# Mutating a nanobody against human zinc finger SWIM domain-containing protein 7

Target sequence: MAVVLPAVVEELLSEMAAAVQESARIPDEYLLSLKFLFGSSATQALDLVDRQSITLISSPSGRRVYQVLGSSSKTYTCLASCHYCSCPAFAFSVLRKSDSILCKHLLAVYLSQVMRTCQQLSVSDKQLTDILLMEKKQEA

Starting nanobody, numbered sequentially along the chain: QLQLVESGGGLVQAGGSLRLSCTASGSSDVMGWFRQGPGKEREFVAVILKSGGRTYYVDSVKGRFTISRDNAKNTLYLQMNSLKSEDTAVYYCAAILSLDDEEAYWGKGTRVTVSS

Computed backbone of the complex, before any changes:
């Protein structure tokens, strides 16, 4: 099953990225639009970005994984390149075959990319594989 | 506290047009429309930003629906053309005043029925 980012979200994120490039900040109207679309999930995603809860993990092979520290101190793994998050809300959205598959963690990852504000961690290829294998075991 | 009142719903034949209106009791930077069809969850239809007049639509209505606003009258419009049976829903006006508000402001809705 191919899971895609809703077109309206892609459009908003693209325009926000352009605004950050011009003025180093996102105009409030774009943030209000995200809240209009996603309600409290947008607010929670912005809070995750503001708390610097998002870490980009990179390895020499060029593979990249985002980890998001949730409010319960539980860590969720997001694969932005294929629109995936390991959290229960994302899994439930896939099972419902929702037209708008997005969770607050993925939204936070996309916002952190726009704002260029995520923490960065470099690891070995083996360490990254271990992280991905842990996520695979939790899915079983 | 913001009050939103929708009007303009009704019964229309497929291929027809309707124009919905929503009058707000005050100014809002972001206003838009959601709809809820029979047995479905409420879904996003369109949103318009006060500054710059930027608009965004769900894919299923692009090219057929046009959202607009009259800021002097605090009124939001949705022009619906080339209506299809799947557009049958209760249409809700919604607005966001602040990132700090816990919830959006919602109207009571106006019913649109598209007959084939």
């Amino acid at each position: 099953m191919a899971v895609v980012l809703p077109a309206v979200v892609e459009e908003l994120l693209s325009e926000m990225a352009a605004a950050v490039q011009e003025s180093a900040r996102i105009p409030d109207e774009y943030l209000l639009s995200l809240k209009f679309l996603f309600g409290s999930s947008a607010t929670q995603a912005l809070d995750l970005v503001d708390r610097q809860s998002i870490t980009l993990i990179s390895s020499p092979s060029g593979r990249r994984v985002y980890q998001v520290l949730g409010s319960s101190s539980k860590t969720y793994t997001c694969l932005a390149s294929c629109h995936y998050c390991s959290c229960p809300a994302f899994a439930f959205s896939v099972l419902r075959k929702s037209d708008s598959i997005l969770c607050k963690h993925l939204l936070a990852v996309y916002l952190s990319q726009v704002m260029r504000t995520c923490q960065q961690l470099s690891v070995s290829d083996k360490q990254l594989t271990d992280i991905l294998l842990m996520e695979k075991k939790q899915e079983a | 506290q913001l009050q939103l009142v929708e009007s303009g719903g009704g019964l229309v034949q497929a291929g027809g047009s309707l124009r919905l209106s929503c009058t707000a009791s005050g100014s809002s930077d972001v206003m838009g429309w959601f709809r809820q069809g029979p047995g479905k969850e409420r879904e996003f239809v369109a949103v318009i930003l006060k500054s710059g007049g930027r608009t965004y639509y769900v894919d299923s209505v692009k090219g057929r629906f046009t959202i607009s606003r009259d800021n002097a009258k605090n009124t939001l419009y949705l022009q619906m053309n080339s209506l299809k049976s799947e557009d049958t829903a209760v249409y809700y006006c919604a607005a966001i005043l602040s990132l700090d508000d816990e919830e959006a402001y919602w109207g009571k809705g106006t019913r649109v029925t598209v007959s084939s």

All structures and binding changes here are predicted, not measured.

## Design 1: Val30 to Leu, Arg54 to Ser

On this prediction, Val30 to Leu with Arg54 to Ser would make binding far weaker. In the parent, here the starting nanobody, Val30 rests against target Leu32 and Phe36, while Arg54 packs against and hydrogen-bonds to target Tyr30. Serine lacks arginine's reach, but the mutant has no reliable pose to show what changes. The parent stays.

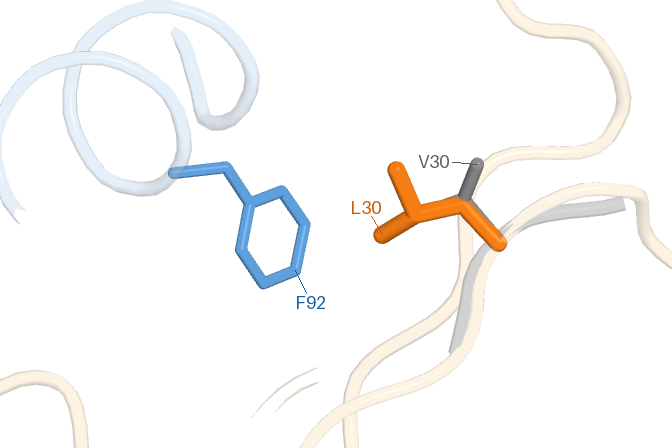
Val30 to Leu, with the parent overlaid on the new pose, showing the old side chain in gray, the new in orange and target Phe92 in blue. The close-ups each come from a single predicted structure, whose polar contacts are dashed; some don't hold up in repeat predictions, and the text doesn't count them.

## Design 2: Ala94 to Ile, Ile96 to Leu

For Ala94 to Ile with Ile96 to Leu, the predicted binding outlook is likely negative. Both positions still touch target Phe36, and Leu96 adds target Leu32 and Lys35. Elsewhere, hydrogen bonds form to target Glu29, while those from binder Arg54 and the Leu99 backbone disappear. Extra bulk around Phe36 may shift the fit. Neither mutation is kept.

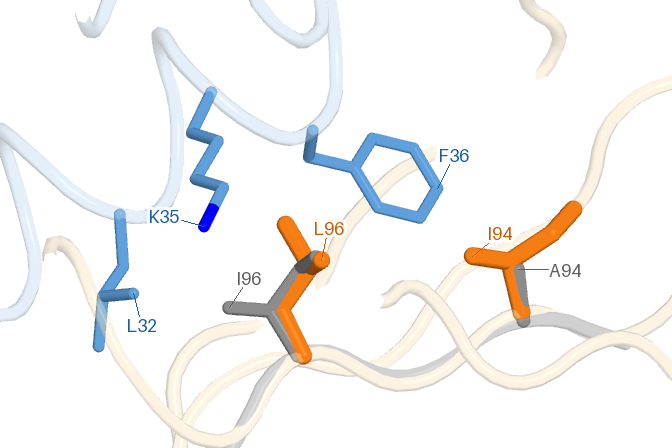
Ala94 to Ile and Ile96 to Leu, with target Leu32, Lys35 and Phe36.

## Design 3: Met31 to Trp, Gly32 to Ile

With Met31 to Trp and Gly32 to Ile on the binder, predicted affinity falls far below the parent's. The original residues only graze target Phe36, and the mutant cannot be placed with confidence. The larger side chains might distort the binder's loop. Both are dropped.

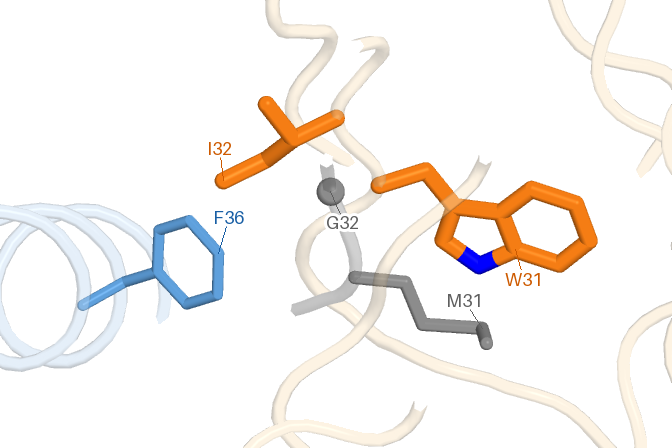
Met31 to Trp and Gly32 to Ile, with target Phe36.

## Design 4: Val30 to Leu, Asp100 to Trp

Val30 to Leu with Asp100 to Trp is predicted to weaken binding. Val30 sits against target Leu32 and Phe36, whereas Asp100 only brushes target Lys35. As in design 1, no dependable pose emerges, which casts suspicion on leucine at 30 without isolating it. The parent is unchanged.

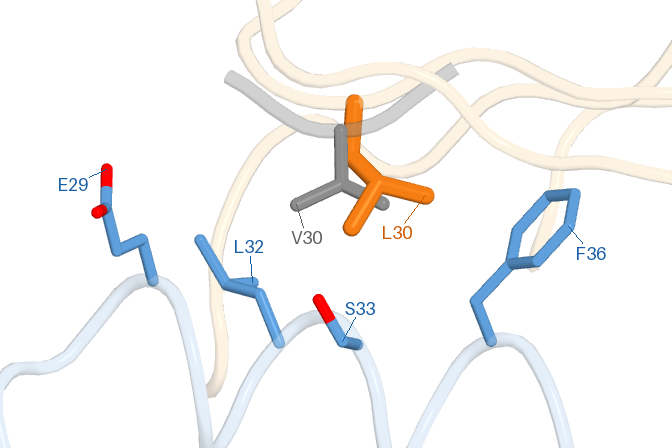
Val30 to Leu, with target Glu29, Leu32, Ser33 and Phe36.

## Design 5: Tyr56 to Val, Ala94 to Tyr

The computed binding outlook for Tyr56 to Val with Ala94 to Tyr is strongly negative. Tyr56 lies across Val8, Glu11, Leu12 and Glu15 of a target helix and hydrogen-bonds to Glu15. Valine offers neither the ring nor the hydroxyl, and tyrosine at 94 may crowd target Phe36. The new pose is too uncertain to confirm either idea, and the pair is discarded.

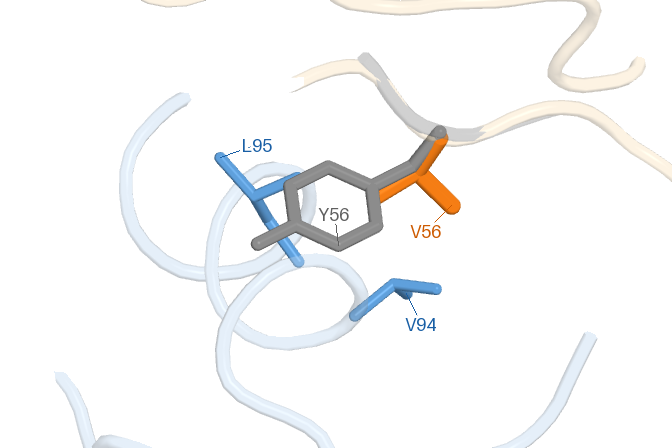
Tyr56 to Val, with the parent overlaid on the new pose and target Val94 and Leu95 drawn.

## Design 6: Ser98 to Gly, Leu99 to Tyr

The variant carrying Ser98 to Gly and Leu99 to Tyr has much lower predicted affinity than the parent. Ser98 hardly meets the target, but Leu99 nestles against target Leu31, Leu32 and Lys35, and its backbone hydrogen-bonds to that lysine. A rigid aromatic ring may fit poorly there, though no trustworthy pose is available to check. Neither mutation carries forward.

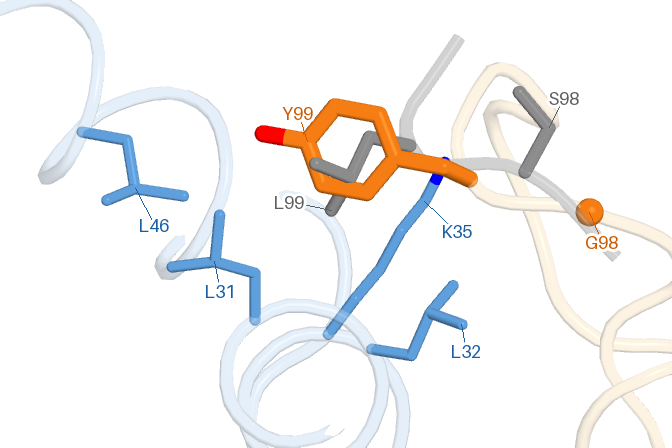
Ser98 to Gly and Leu99 to Tyr, with target Leu31, Leu32, Lys35 and Leu46.

## Design 7: Gly32 to Asn, Ala94 to Glu

As modelled, Gly32 to Asn with Ala94 to Glu would make binding weaker. The nanobody docks differently and both positions leave target Phe36: Asn32 skims target Thr43, and Glu94 hydrogen-bonds to target Ser40. A carboxylate probably suits the hydrophobic ring less well than alanine's methyl group does. The parent stays.

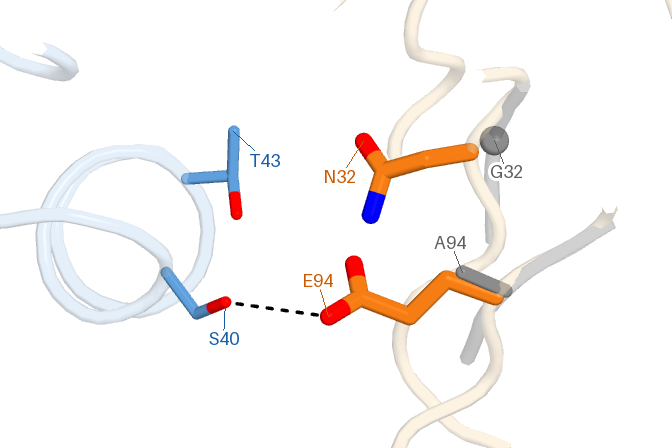
Gly32 to Asn and Ala94 to Glu, with the parent overlaid on the new pose and target Ser40 and Thr43 drawn.

## Design 8: Val30 to Ile, Glu102 to Asp

For Val30 to Ile with Glu102 to Asp, the predicted binding outlook is likely positive. Ile30 retains the contacts with target Leu32 and Phe36 and, unlike leucine, keeps valine's beta branch. Glu102 scarcely touches target Lys35, but the shorter Asp102 forms a salt bridge with it, a plausible source of the gain.

Binder Asp29 and Leu99 also add packing, while Ser51 and Arg54 lose their hydrogen bonds to target Glu29 and Tyr30, respectively. This design becomes the parent.

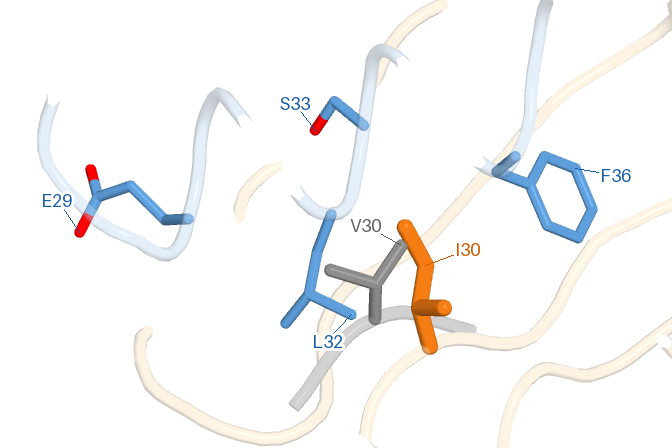
Val30 to Ile, with target Glu29, Leu32, Ser33 and Phe36.

## Design 9: Arg54 to His, Tyr56 to Lys

With Arg54 to His and Tyr56 to Lys, computed affinity drops sharply relative to the new parent. There, Arg54 forms salt bridges with target Glu15 and Glu29. Histidine is shorter and mostly neutral, and lysine lacks the flat ring that Tyr56 lays against the target helix. Either could matter, but the mutant's placement is unreliable. Both are dropped.

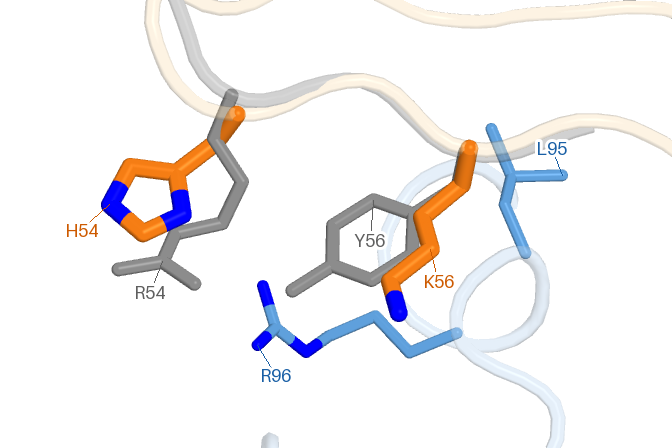
Arg54 to His and Tyr56 to Lys, with the parent overlaid on the new pose and target Leu95 and Arg96 drawn.

## Design 10: Ile96 to Leu, Ser98 to Gly

On this prediction, Ile96 to Leu with Ser98 to Gly would make binding slightly stronger. Position 96 keeps target Lys35 but loses Phe36, and position 98 still only grazes target Leu32, so the contacts don't explain the gain. The result hints that the partner mutations caused the losses in designs 2 and 6, although those had a different parent. Both mutations are kept.

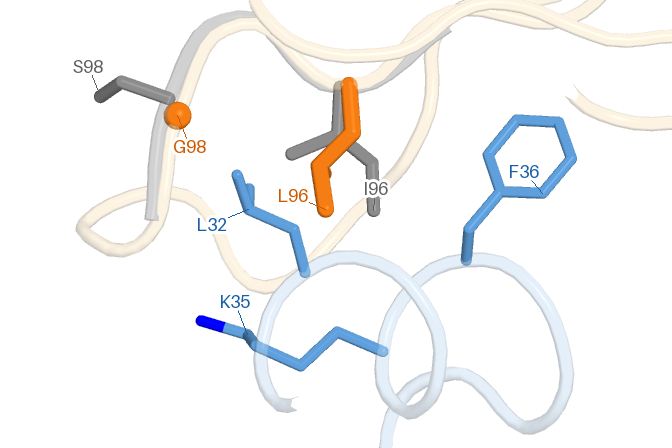
Ile96 to Leu and Ser98 to Gly, with target Leu32, Lys35 and Phe36.

## Design 11: Val47 to Trp, Leu99 to Trp

The modelled binding outlook for Val47 to Trp with Leu99 to Trp is likely negative. Trp47 keeps target Phe36, adds Val8 and Leu37, and hydrogen-bonds to target Ser33. Trp99 trades target Asp28 and Leu32 for Lys35 and Leu46 packing.

Meanwhile, binder Arg54 loses its salt bridge to target Glu15, and Tyr56 stops packing against target Glu11 and Glu15. The big rings seem to gain contacts at the expense of existing ones. The parent stays.

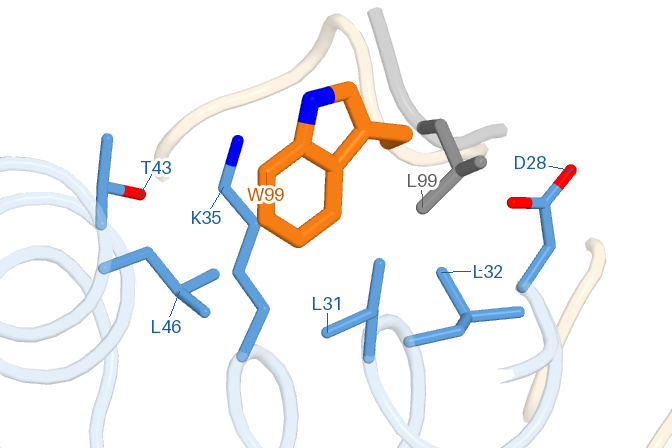
Leu99 to Trp, with target Asp28, Leu31, Leu32, Lys35, Thr43 and Leu46.

## Design 12: Arg54 to Lys, Ala104 to Pro

The variant with Arg54 to Lys and Ala104 to Pro has higher predicted affinity than the parent. Lys54 keeps the salt bridge to target Glu15 but gives up Glu29 and Tyr30. Ala104 has no lasting contact, while Pro104 lightly touches target Lys35 and Phe36.

Binder Leu96 now reaches target Phe36, and Asp102 gains hydrogen bonds to target Thr43 and the Ser40 backbone. Proline may steady this binder loop, but the mutations' effects cannot be separated. This becomes the parent.

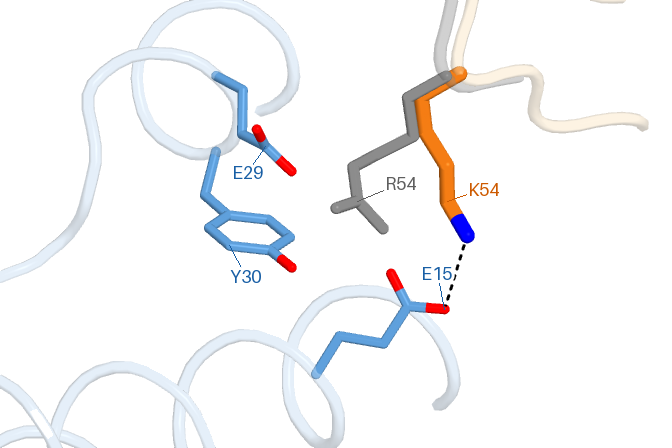
Arg54 to Lys, with target Glu15, Glu29 and Tyr30.

## Design 13: Leu49 to Gly, Tyr56 to Val

Leu49 to Gly with Tyr56 to Val is expected to make binding far weaker. Gly49 loses leucine's contact with target Glu29. Val56 reaches only target Val8, giving up Glu11, Leu12 and the hydrogen bond to Glu15. New contacts with target Lys97 and Ser98 apparently cannot compensate, and neither mutation is kept.

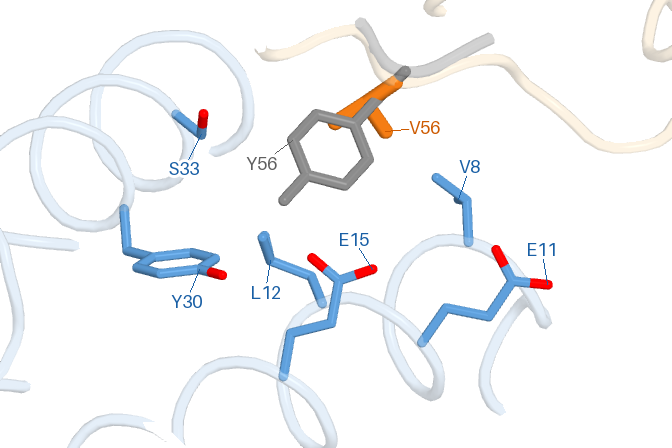
Tyr56 to Val, with target Val8, Glu11, Leu12, Glu15, Tyr30 and Ser33.

## Design 14: Asp29 to Glu, Leu97 to Arg

For Asp29 to Glu with Leu97 to Arg, the predicted binding outlook is likely neutral. Either acid at 29 leans on target Leu32, and neither residue at 97 engages the target consistently. Binder Asp102 loses contact with target Thr43, with little net effect. The parent is retained.

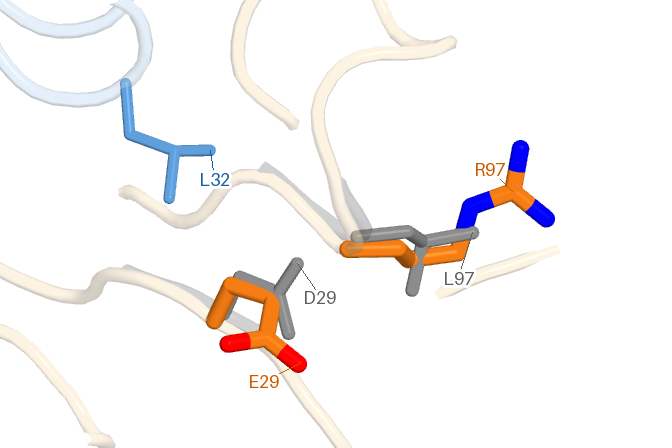
Asp29 to Glu and Leu97 to Arg, with target Leu32.

## What this target wants from a binder

Design 12 is the best overall, with far stronger predicted binding than the start and a moderately confident interface. It carries Val30 to Ile, Arg54 to Lys, Ile96 to Leu, Ser98 to Gly, Glu102 to Asp and Ala104 to Pro.

Its sequence: QLQLVESGGGLVQAGGSLRLSCTASGSSDIMGWFRQGPGKEREFVAVILKSGGKTYYVDSVKGRFTISRDNAKNTLYLQMNSLKSEDTAVYYCAALLGLDDDEPYWGKGTRVTVSS

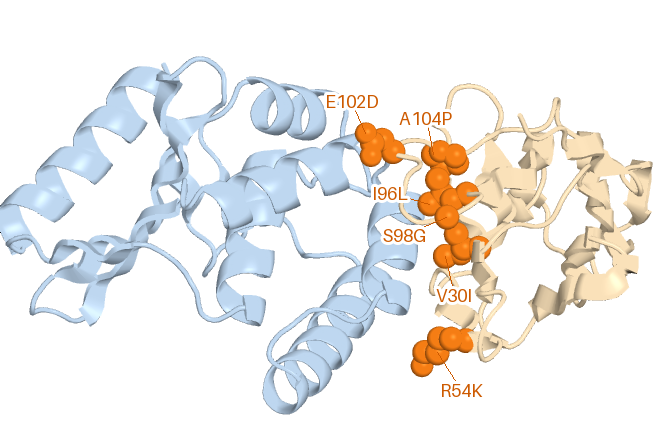
The whole complex, with the target in pale blue, the binder in pale orange and side chains that differ from the start as orange spheres.

The predictions favor a hydrophobic cradle for target Phe36, built from binder Ile30, Phe34, Phe44, Val47, Ala94 and Leu96, with Leu99 covering target Leu31 and Leu32. Around it, they favor tyrosine at 56 and a positive residue at 54, both facing target Glu15, plus aspartate at 102 for target Lys35. Binder Glu41 and Lys62 pair with target Arg96 and Glu11, respectively, and binder Glu103 hydrogen-bonds to target Ser40.

Since the mutations come in pairs, individual blame is tentative. Still, the predictions argue against replacing Tyr56, putting leucine at 30, adding bulk at 31, 32 or 47, enlarging or charging Ala94, and placing an aromatic ring at 99.